# An Antibody Fv on a RelE/ParE Family Toxin: A Case Study in Interface Chemistry

The target is a type II toxin-antitoxin system toxin of the RelE/ParE family, from Gemmatimonadota. In bacteria, a partner antitoxin holds such toxins in check.

Target sequence: MKQARFQIRYEPEVTGFIAKLAKVPQKQVERDFEKLAGRGLKARPPLTGHIEGPIWELRSKVAGYGLYRIFYYRDGAASFHAFYPYHKKDNRLPNRVRVEVLGRYEQLTGKKP

The binder is an antibody Fv, a heavy and a light variable domain, numbered sequentially along each chain rather than by an antibody scheme.

Starting design: VH: EVKLVESGGGLVKPGGSLKLSCTASGITIRYNYMSWVRQIPEKRLEWVASIAFNGDTYYPDSVKGRFTISRDNVRNILYLQMSSLRSEDTALYYCARGGNLDYWGQGTLVTVSS VL: DIVMTQAAFSNPVTLGTSASISCRSTKSLLLSILGSNLYWYLQKPGQSPQLLIYQLSIRASGVPDRFSSSGSGTDFTLRISRVEAEDVGVYYCAQFYKYLYTFGGGTKLEIK

Predicted structure:
Amino acid sequence: MKQARFQIRYEPEVTGFIAKLAKVPQKQVERDFEKLAGRGLKARPPLTGHIEGPIWELRSKVAGYGLYRIFYYRDGAASFHAFYPYHKKDNRLPNRVRVEVLGRYEQLTGKKP
Amino acid sequence: EVKLVESGGGLVKPGGSLKLSCTASGITIRYNYMSWVRQIPEKRLEWVASIAFNGDTYYPDSVKGRFTISRDNVRNILYLQMSSLRSEDTALYYCARGGNLDYWGQGTLVTVSS
Amino acid sequence: DIVMTQAAFSNPVTLGTSASISCRSTKSLLLSILGSNLYWYLQKPGQSPQLLIYQLSIRASGVPDRFSSSGSGTDFTLRISRVEAEDVGVYYCAQFYKYLYTFGGGTKLEIK
Repeated sequence: MKQARFQIRYEPEVTGFIAKLAKVPQKQVERDFEKLAGRGLKARPPLTGHIEGPIWELRSKVAGYGLYRIFYYRDGAASFHAFYPYHKKDNRLPNRVRVEVLGRYEQLTGKKP
Repeated sequence: EVKLVESGGGLVKPGGSLKLSCTASGITIRYNYMSWVRQIPEKRLEWVASIAFNGDTYYPDSVKGRFTISRDNVRNILYLQMSSLRSEDTALYYCARGGNLDYWGQGTLVTVSS
Repeated sequence: DIVMTQAAFSNPVTLGTSASISCRSTKSLLLSILGSNLYWYLQKPGQSPQLLIYQLSIRASGVPDRFSSSGSGTDFTLRISRVEAEDVGVYYCAQFYKYLYTFGGGTKLEIK
């Protein structure tokens, strides 16, 4: 059984963030979104990671630039919604960012994660 | 239900200052991308400021250095501090929610005239 | 700077027929794999703007499927099939790139 390619919808903050990146990390993030679209629900580490409830992250590690993390959730049968960009070299997700991501998810969906 | 109510508009002389407020309910400003957009008397819409949920701010060159967007996350209020006002800043000022600007208030009128 | 240009008026249309509203940018908009940050808004008489279309072609929640949008490069079109009286107003295109929005001048849709 062949999985359909996922559509990815983006909050403008995500596209604005990507558009401002240096060329190398920008291309890597774009390639990783293409992988996410193609793999859909089969996407797995190191490309993706689970955060909490319906919330996942796309992970783009770029030598010399660190780890780019873009949070998303499934908003349809074959659709993801990317809604929160984050970049730090530290692999640990700070508690304040986790709270912001959960709060943003609730504001976007009307649902608690 | 989402509700955005702008206030603080009025008549001001060129070179003057004014602070606009947008009181929000039904959304939490801290978790939303928020913007000010103005409508110039000839129907033209012009974006003038945004604040991202992480606190980063953005402005077009036309107002950069003169306008400051800020927020009070406890009181759930968005602000636009305007200074060095010019006649071309005369407009109806809306606050708008989200990066797609998917909800707009009713606006507050700012008139800059000598 | 990217300037979005619209004619101030559409040709008046008969109820139940189709209308098209054009929007042109001064520079080619790159429609990348992340989709276009091209928007359409409607401002009905006496009301604030309301979102119709985002990401070039995605209808906002509650927007009927008789609204559609397409385009590439410098040319973008909003199409309204089977125009209804409630569609009267001013239509604005807008683009977003690197955290900056720019709006077209608006096109007024008129009914015959």

The structures and the verdicts on binding below are all computed; none has been measured.

The site on the target is mostly helical. One stretch runs from P12 to K20, a second includes E30 and E34, and a third runs from V99 to Q107; strand residues R9, Y10 and Y84 lie alongside. Acidic E13, E30, E34 and E100 are interspersed with basic R9, K20 and R104, so both charge and nonpolar surface are on offer.

In the starting model, the heavy chain covers the third helix with T28, R30, Y31 and N32, while Y33 and F53 rest on E13. The light chain takes the first helix: L34 sits against Y10, T15 and I18, and Y99 lies over G16, F17 and K20. Light I33 reaches E30 and E34.

## 1. Heavy T28V with heavy G99A

Two heavy-chain mutations come together here. T28, in CDR-H1, hydrogen-bonds to the target's Q107 through both its backbone and its side chain, and also packs against it. G99, in CDR-H3, only grazes E11, P12 and E13. The predicted effect is negative, and the starting design remains the running best. V28 keeps the backbone hydrogen bond and the packing but loses the side-chain bond, while A99 now packs against P12. A likely factor is that valine has no polar group to offer Q107, though G99A may share the blame.

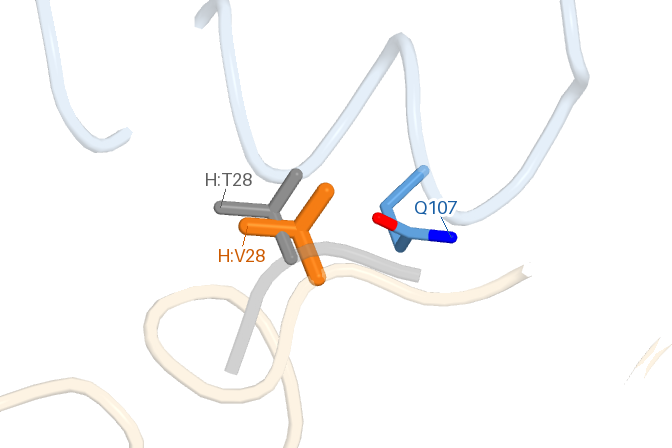
Close-up of heavy T28V, with the old side chain in gray, the new one in orange and the target's Q107 in blue. Dashes in these pictures mark polar contacts in a single prediction; the discussion ignores those that don't recur across predictions.

## 2. Heavy R30K with light Y99D

The next candidate changes both chains. Heavy R30, in CDR-H1, forms a salt bridge with the target's E100. Light Y99, in CDR-L3, packs on G16, F17 and K20, and its side chain hydrogen-bonds to the backbone of E13 and F17. By the model, this candidate is less likely to bind, and it is set aside. K30 makes no steady contact with the target. D99 gains a salt bridge with K20 but gives up the rest of the tyrosine's contacts, and light K98 loses its packing on K20. One new charge pair probably does not repay the lost aromatic surface and hydrogen bonds, although the two mutations cannot be separated.

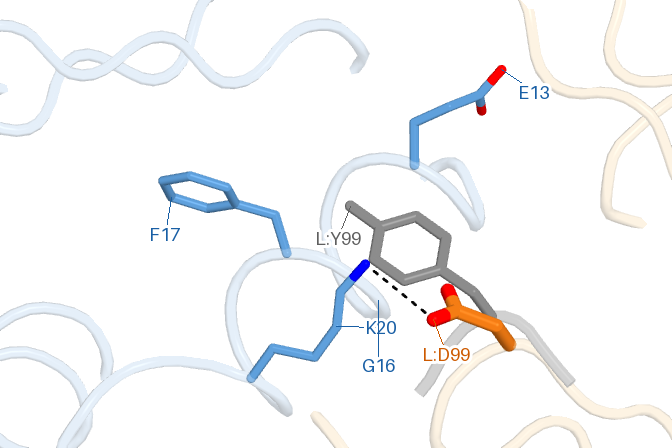
Close-up of light Y99D near the target's E13, G16, F17 and K20.

## 3. Heavy A52S with light L100T

Heavy A52 lies in CDR-H2 and light L100 in CDR-L3. Neither has a steady contact with the target. Exchanging them for small polar residues leaves the predicted binding about where it was, so the running best stands. S52 and T100 make no steady contact either, which fits the flat result.

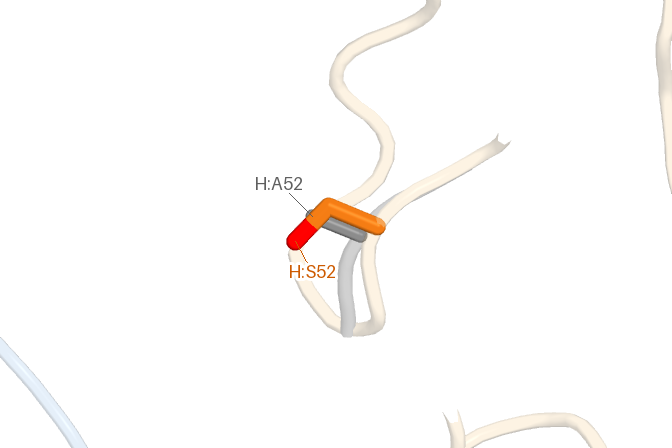
Close-up of heavy A52S, with no target residue close enough to be drawn.

## 4. Light I33N

Light I33, in CDR-L1, packs against E30 and E34 on the target's second helix. Here it becomes asparagine, a polar side chain of moderate size. The model sees little difference in binding, and I33 is retained in the running best. The side chain of N33 hydrogen-bonds to the backbone of E30 and to E34, and nearby light L31 now packs on T15. The new polar contacts plausibly offset the nonpolar packing that is lost.

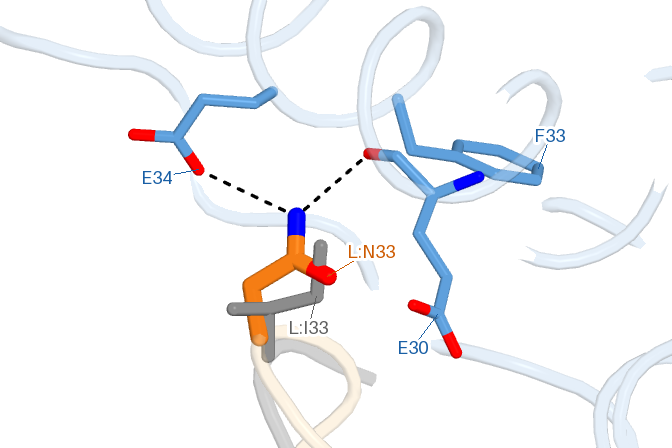
Close-up of light I33N near the target's E30, F33 and E34.

## 5. Heavy I27L

Heavy I27 sits at the edge of the interface in CDR-H1, with only a marginal contact to the target's Q107. The mutation swaps one branched nonpolar side chain for another of the same size. Predicted binding is essentially unchanged, and the running best keeps I27. L27 has the same marginal contact, so there is little here for the mutation to alter.

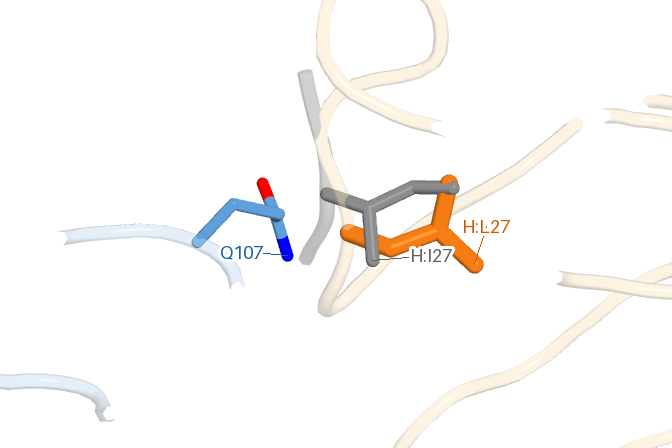
Close-up of heavy I27L near the target's Q107.

## 6. Light Y54F

Light Y54 is a framework residue whose side chain hydrogen-bonds to the target's R9. Phenylalanine keeps the ring but lacks the hydroxyl. This candidate comes out level with the running best, which is not replaced. F54 packs on R9 instead of bonding to it, and that contact may make up for the missing hydrogen bond.

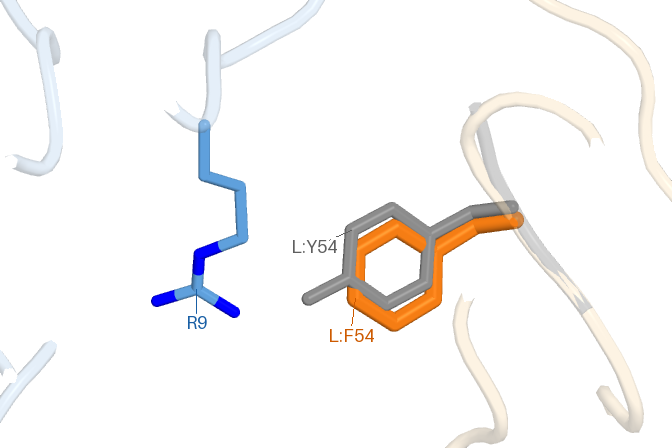
Close-up of light Y54F near the target's R9.

## 7. Light I33Y with light K98D

Both mutations are in the light chain. I33 packs on E30 and E34, as before, while K98, in CDR-L3, packs on A19 and K20 of the first helix. The modelled interaction gets weaker, and neither mutation is carried forward. Y33 still packs on E30 and E34. D98 forms a salt bridge with K20 and packs on it, but no longer touches A19. The loss at A19 may count against the pair, yet the contacts do not fully explain why a gained salt bridge fails to help.

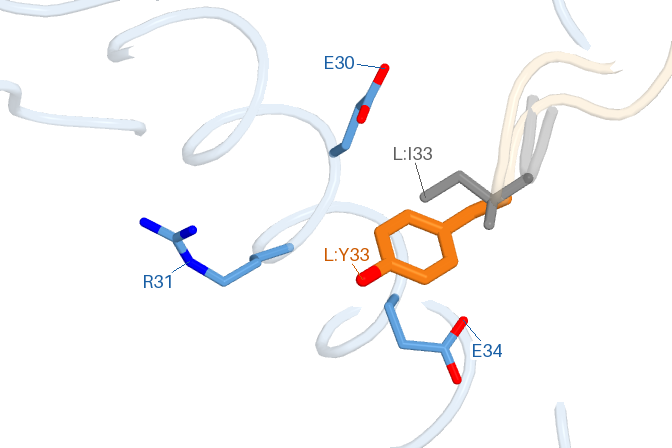
Close-up of light I33Y near the target's E30, R31 and E34.

## 8. Light Y97W with light K98E

These neighbors in CDR-L3 both meet the first helix: Y97 packs on A19, and K98 on A19 and K20. The candidate is a poorer predicted binder than the running best, which stays in place. W97 still packs on A19. E98 keeps its packing on K20 but loses A19, and no salt bridge to K20 appears despite the opposite charges. The reduced contact with A19 is a possible reason, with the larger ring at 97 as another variable.

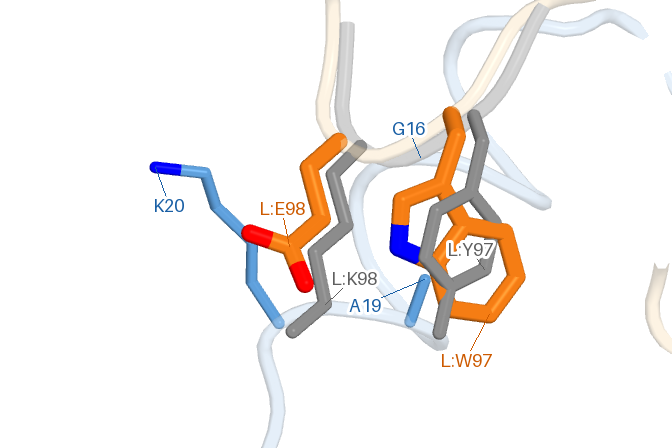
Close-up of light Y97W and light K98E near the target's G16, A19 and K20.

## 9. Heavy T28Y with light Y97L

Heavy T28 again faces Q107, held by backbone and side-chain hydrogen bonds, and light Y97 packs on A19. The mutations put an aromatic residue at the first position and remove one from the second. Binding is predicted to diminish, so the running best is kept. Y28 retains the backbone hydrogen bond and the packing on Q107, but not the side-chain bond. L97 scarcely meets A19, although light L31 now packs there. Replacing a broad ring with a smaller side chain may weaken this patch, but T28Y changes at the same time.

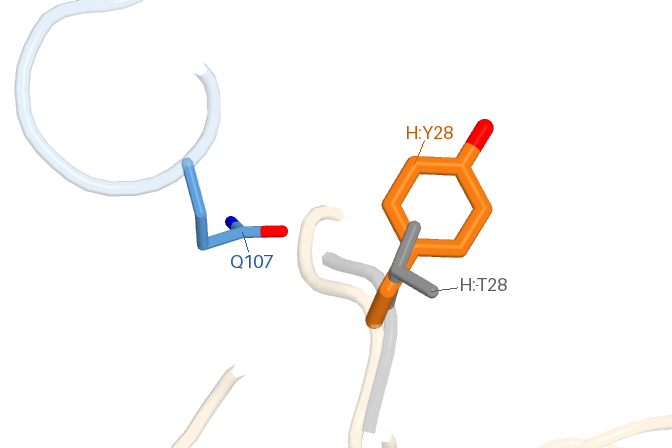
Close-up of heavy T28Y, from the pairing with light Y97L, near the target's Q107.

## 10. Heavy T28Y with light Y97F

T28Y returns, now paired with phenylalanine at light 97. The old contacts are the same: T28 on Q107 and Y97 on A19. This time the model gives a near tie, and the running best is still the starting design. Y28 behaves as it did in the previous candidate, and F97 only just meets A19. The two candidates differ solely at light 97, so in this setting F is favored over L. An aromatic ring seems to suit the position, though contact with A19 alone does not show why.

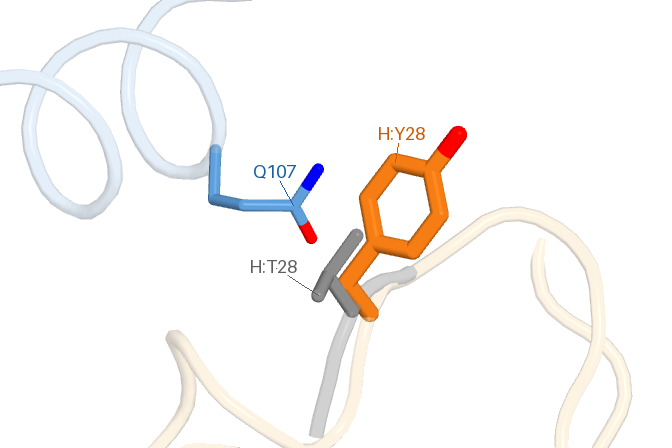
Close-up of heavy T28Y, from the pairing with light Y97F, near the target's Q107.

## 11. Heavy Y33L

Heavy Y33, in CDR-H1, packs on the target's E13. The single mutation replaces its polar-edged ring with a smaller, wholly nonpolar side chain. The candidate is a better predicted binder and becomes the running best, carrying L33 forward. L33 also packs on E13, where light Y99 now joins it. Meanwhile the side-chain hydrogen bonds from heavy T28 to Q107, from light Y54 to R9 and from light Q55 to the backbone of I8 all disappear. On balance, the contacts do not explain the gain.

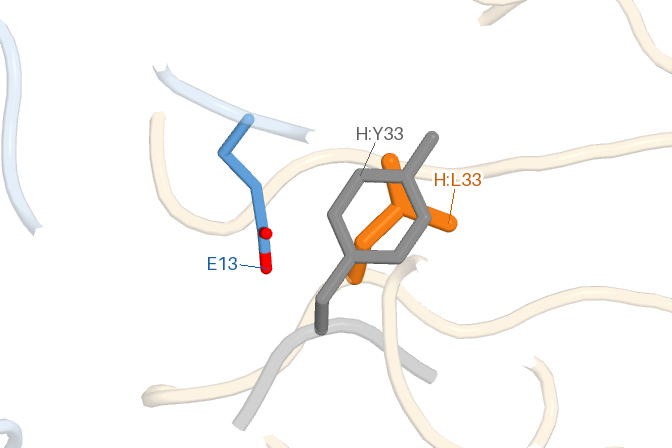
Close-up of heavy Y33L near the target's E13.

## 12. Heavy A52L with light L100I

Built on L33, this candidate revisits heavy 52 and light 100, neither of which has a steady target contact. Both now receive nonpolar side chains. It is more likely to bind, by the model, and both mutations enter the running best. L52 packs on E13, while I100 still touches nothing on the target. Elsewhere, the backbone of heavy G99 hydrogen-bonds to E13, and the side chain of light Y99 to the backbone of F17. The added nonpolar bulk at heavy 52 is a plausible source of the gain, but no candidate tests it without L100I.

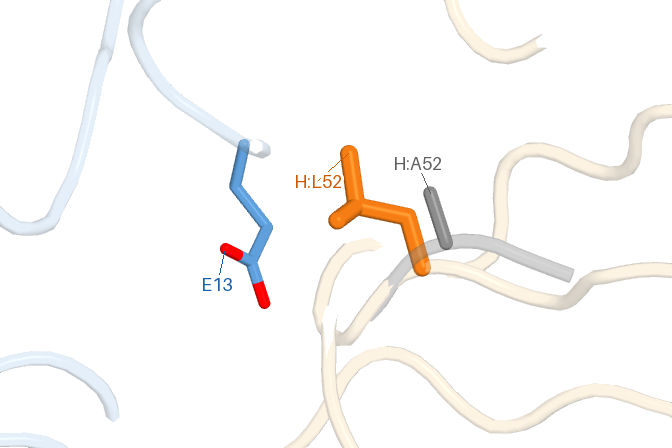
Close-up of heavy A52L near the target's E13.

## 13. Heavy Y31F with heavy L33A

Heavy Y31 packs on E100, G103 and Q107, and its backbone hydrogen-bonds to R104. Heavy L33 packs on E13. The first mutation removes a hydroxyl, and the second trims a side chain. The predicted effect is negative, and the running best keeps Y31 and L33. F31 preserves the old contacts and adds packing on R104; A33 still meets E13. Around them, L52 loses E13, F53 loses P85 and the G99 backbone bond to E13 goes, though light Q55 and I58 gain contacts. The small A33 may support the E13 region less well, but Y31F cannot be excluded as a cause.

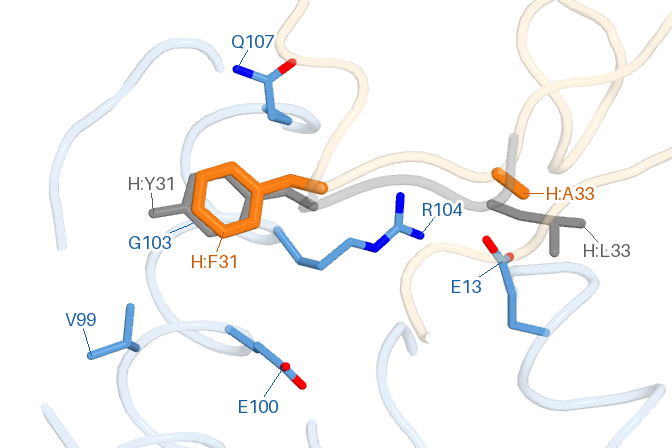
Close-up of heavy Y31F and heavy L33A near the target's E13, V99, E100, G103, R104 and Q107.

## 14. Heavy L33Y with heavy F53P

This candidate restores tyrosine at heavy 33 and, in CDR-H2, changes F53 to proline. L33 packs on E13, while F53 covers E13, Y84, P85 and R104. The modelled interaction gets stronger, and the pair joins L52 and I100 in the running best. Y33 packs on P12 as well as E13, and P53 retains only R104. T28 regains its side-chain bond to Q107, N32 packs on Q107 and light F96 packs on G16, while the G99 bond to E13 and N100's packing on P12 are lost. The larger ring at 33 may make up for some of the surface given up at 53. Neither mutation is tested alone here.

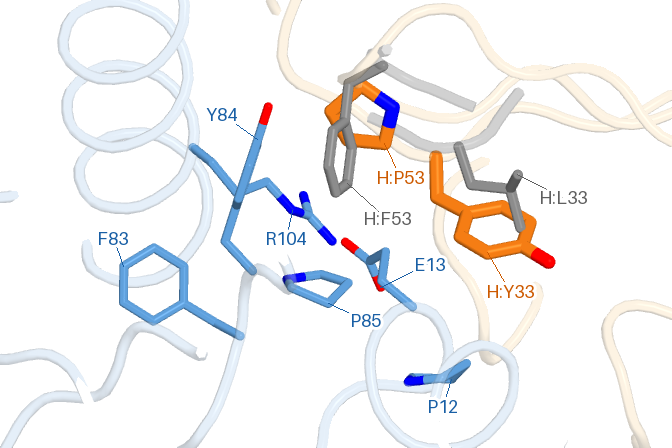
Close-up of heavy L33Y and heavy F53P near the target's P12, E13, F83, Y84, P85 and R104.

## 15. Heavy L52W with light Y54W

Both mutations introduce tryptophan. In the running best, heavy L52 only skims E13, and light Y54 only skims R9. The outcome is a large drop in predicted binding, and the running best is unchanged. W52 packs on E13, and W54 on R9 and H81, so both make more contact than the residues they replace. However, heavy Y33 loses P12, light I33 loses F33 and light F96 loses G16. Two bulky rings may disturb their neighbors, but the pair does not show which one matters more.

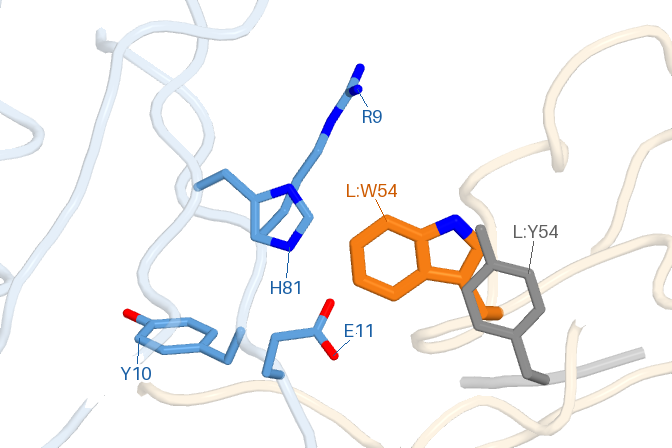
Close-up of light Y54W near the target's R9, Y10, E11 and H81.

## The Final Design

The overall best is the candidate with heavy L33Y and F53P. Because Y33 is also the starting residue, its net changes are heavy A52L, heavy F53P and light L100I. It is predicted to bind far better than the starting design, with a confidently modelled interface.

Final design: VH: EVKLVESGGGLVKPGGSLKLSCTASGITIRYNYMSWVRQIPEKRLEWVASILPNGDTYYPDSVKGRFTISRDNVRNILYLQMSSLRSEDTALYYCARGGNLDYWGQGTLVTVSS VL: DIVMTQAAFSNPVTLGTSASISCRSTKSLLLSILGSNLYWYLQKPGQSPQLLIYQLSIRASGVPDRFSSSGSGTDFTLRISRVEAEDVGVYYCAQFYKYIYTFGGGTKLEIK

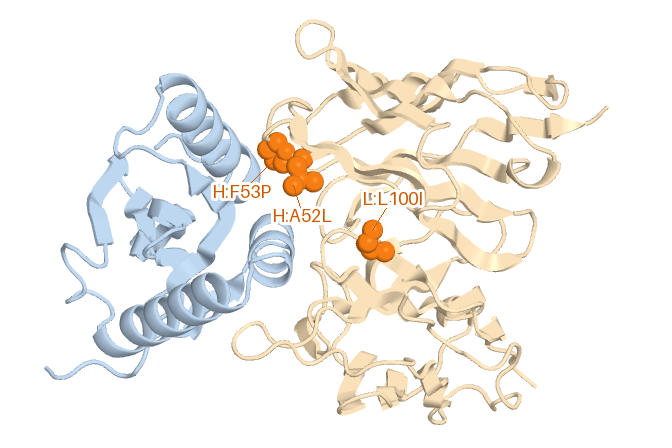
The whole final complex, with the target in pale blue, the binder in pale orange and the side chains that differ from the start as orange spheres.

## What This Target Wants from a Binder

The predictions favor a light chain that lays aromatic and nonpolar side chains along the first helix. Y99 is central in the model, combining ring packing with side-chain hydrogen bonds to the backbone of E13 and F17; its one replacement, by aspartate, fares worse, albeit alongside R30K. At light 97 an aromatic residue is the safer choice, since F is favored over L in otherwise identical candidates. Lysine suits light 98 better than an acid on present evidence, but both acids were tried with a second mutation. Light 33 tolerates either nonpolar I or polar N.

On the heavy chain, position 33 depends on its surroundings: L is favored over Y in the starting design, yet Y returns successfully with P53. Alanine there, paired with Y31F, does worse. At heavy 52, the predictions favor a medium-sized nonpolar residue such as L, with some doubt because L100I came with it. Tryptophan at 52 and light 54 together is best avoided, whereas F at light 54 is harmless.

Near the third helix, T28 and N32 hydrogen-bond to Q107 in the final model, and Y31 packs on E100 and G103. The side-chain bond from T28 is helpful at most, because candidates without it can hold level or improve. The salt bridge from R30 to E100 is absent from the final interface, so it does not appear essential. Light L34 and N37 hold steady contacts but were never varied, so their importance remains an open question.

The broader lesson is that added contact is not enough. New salt bridges to K20 and larger rings both accompany weaker predictions when neighboring contacts are lost. The predictions favor side chains that fit the helical surface while leaving the surrounding interface intact.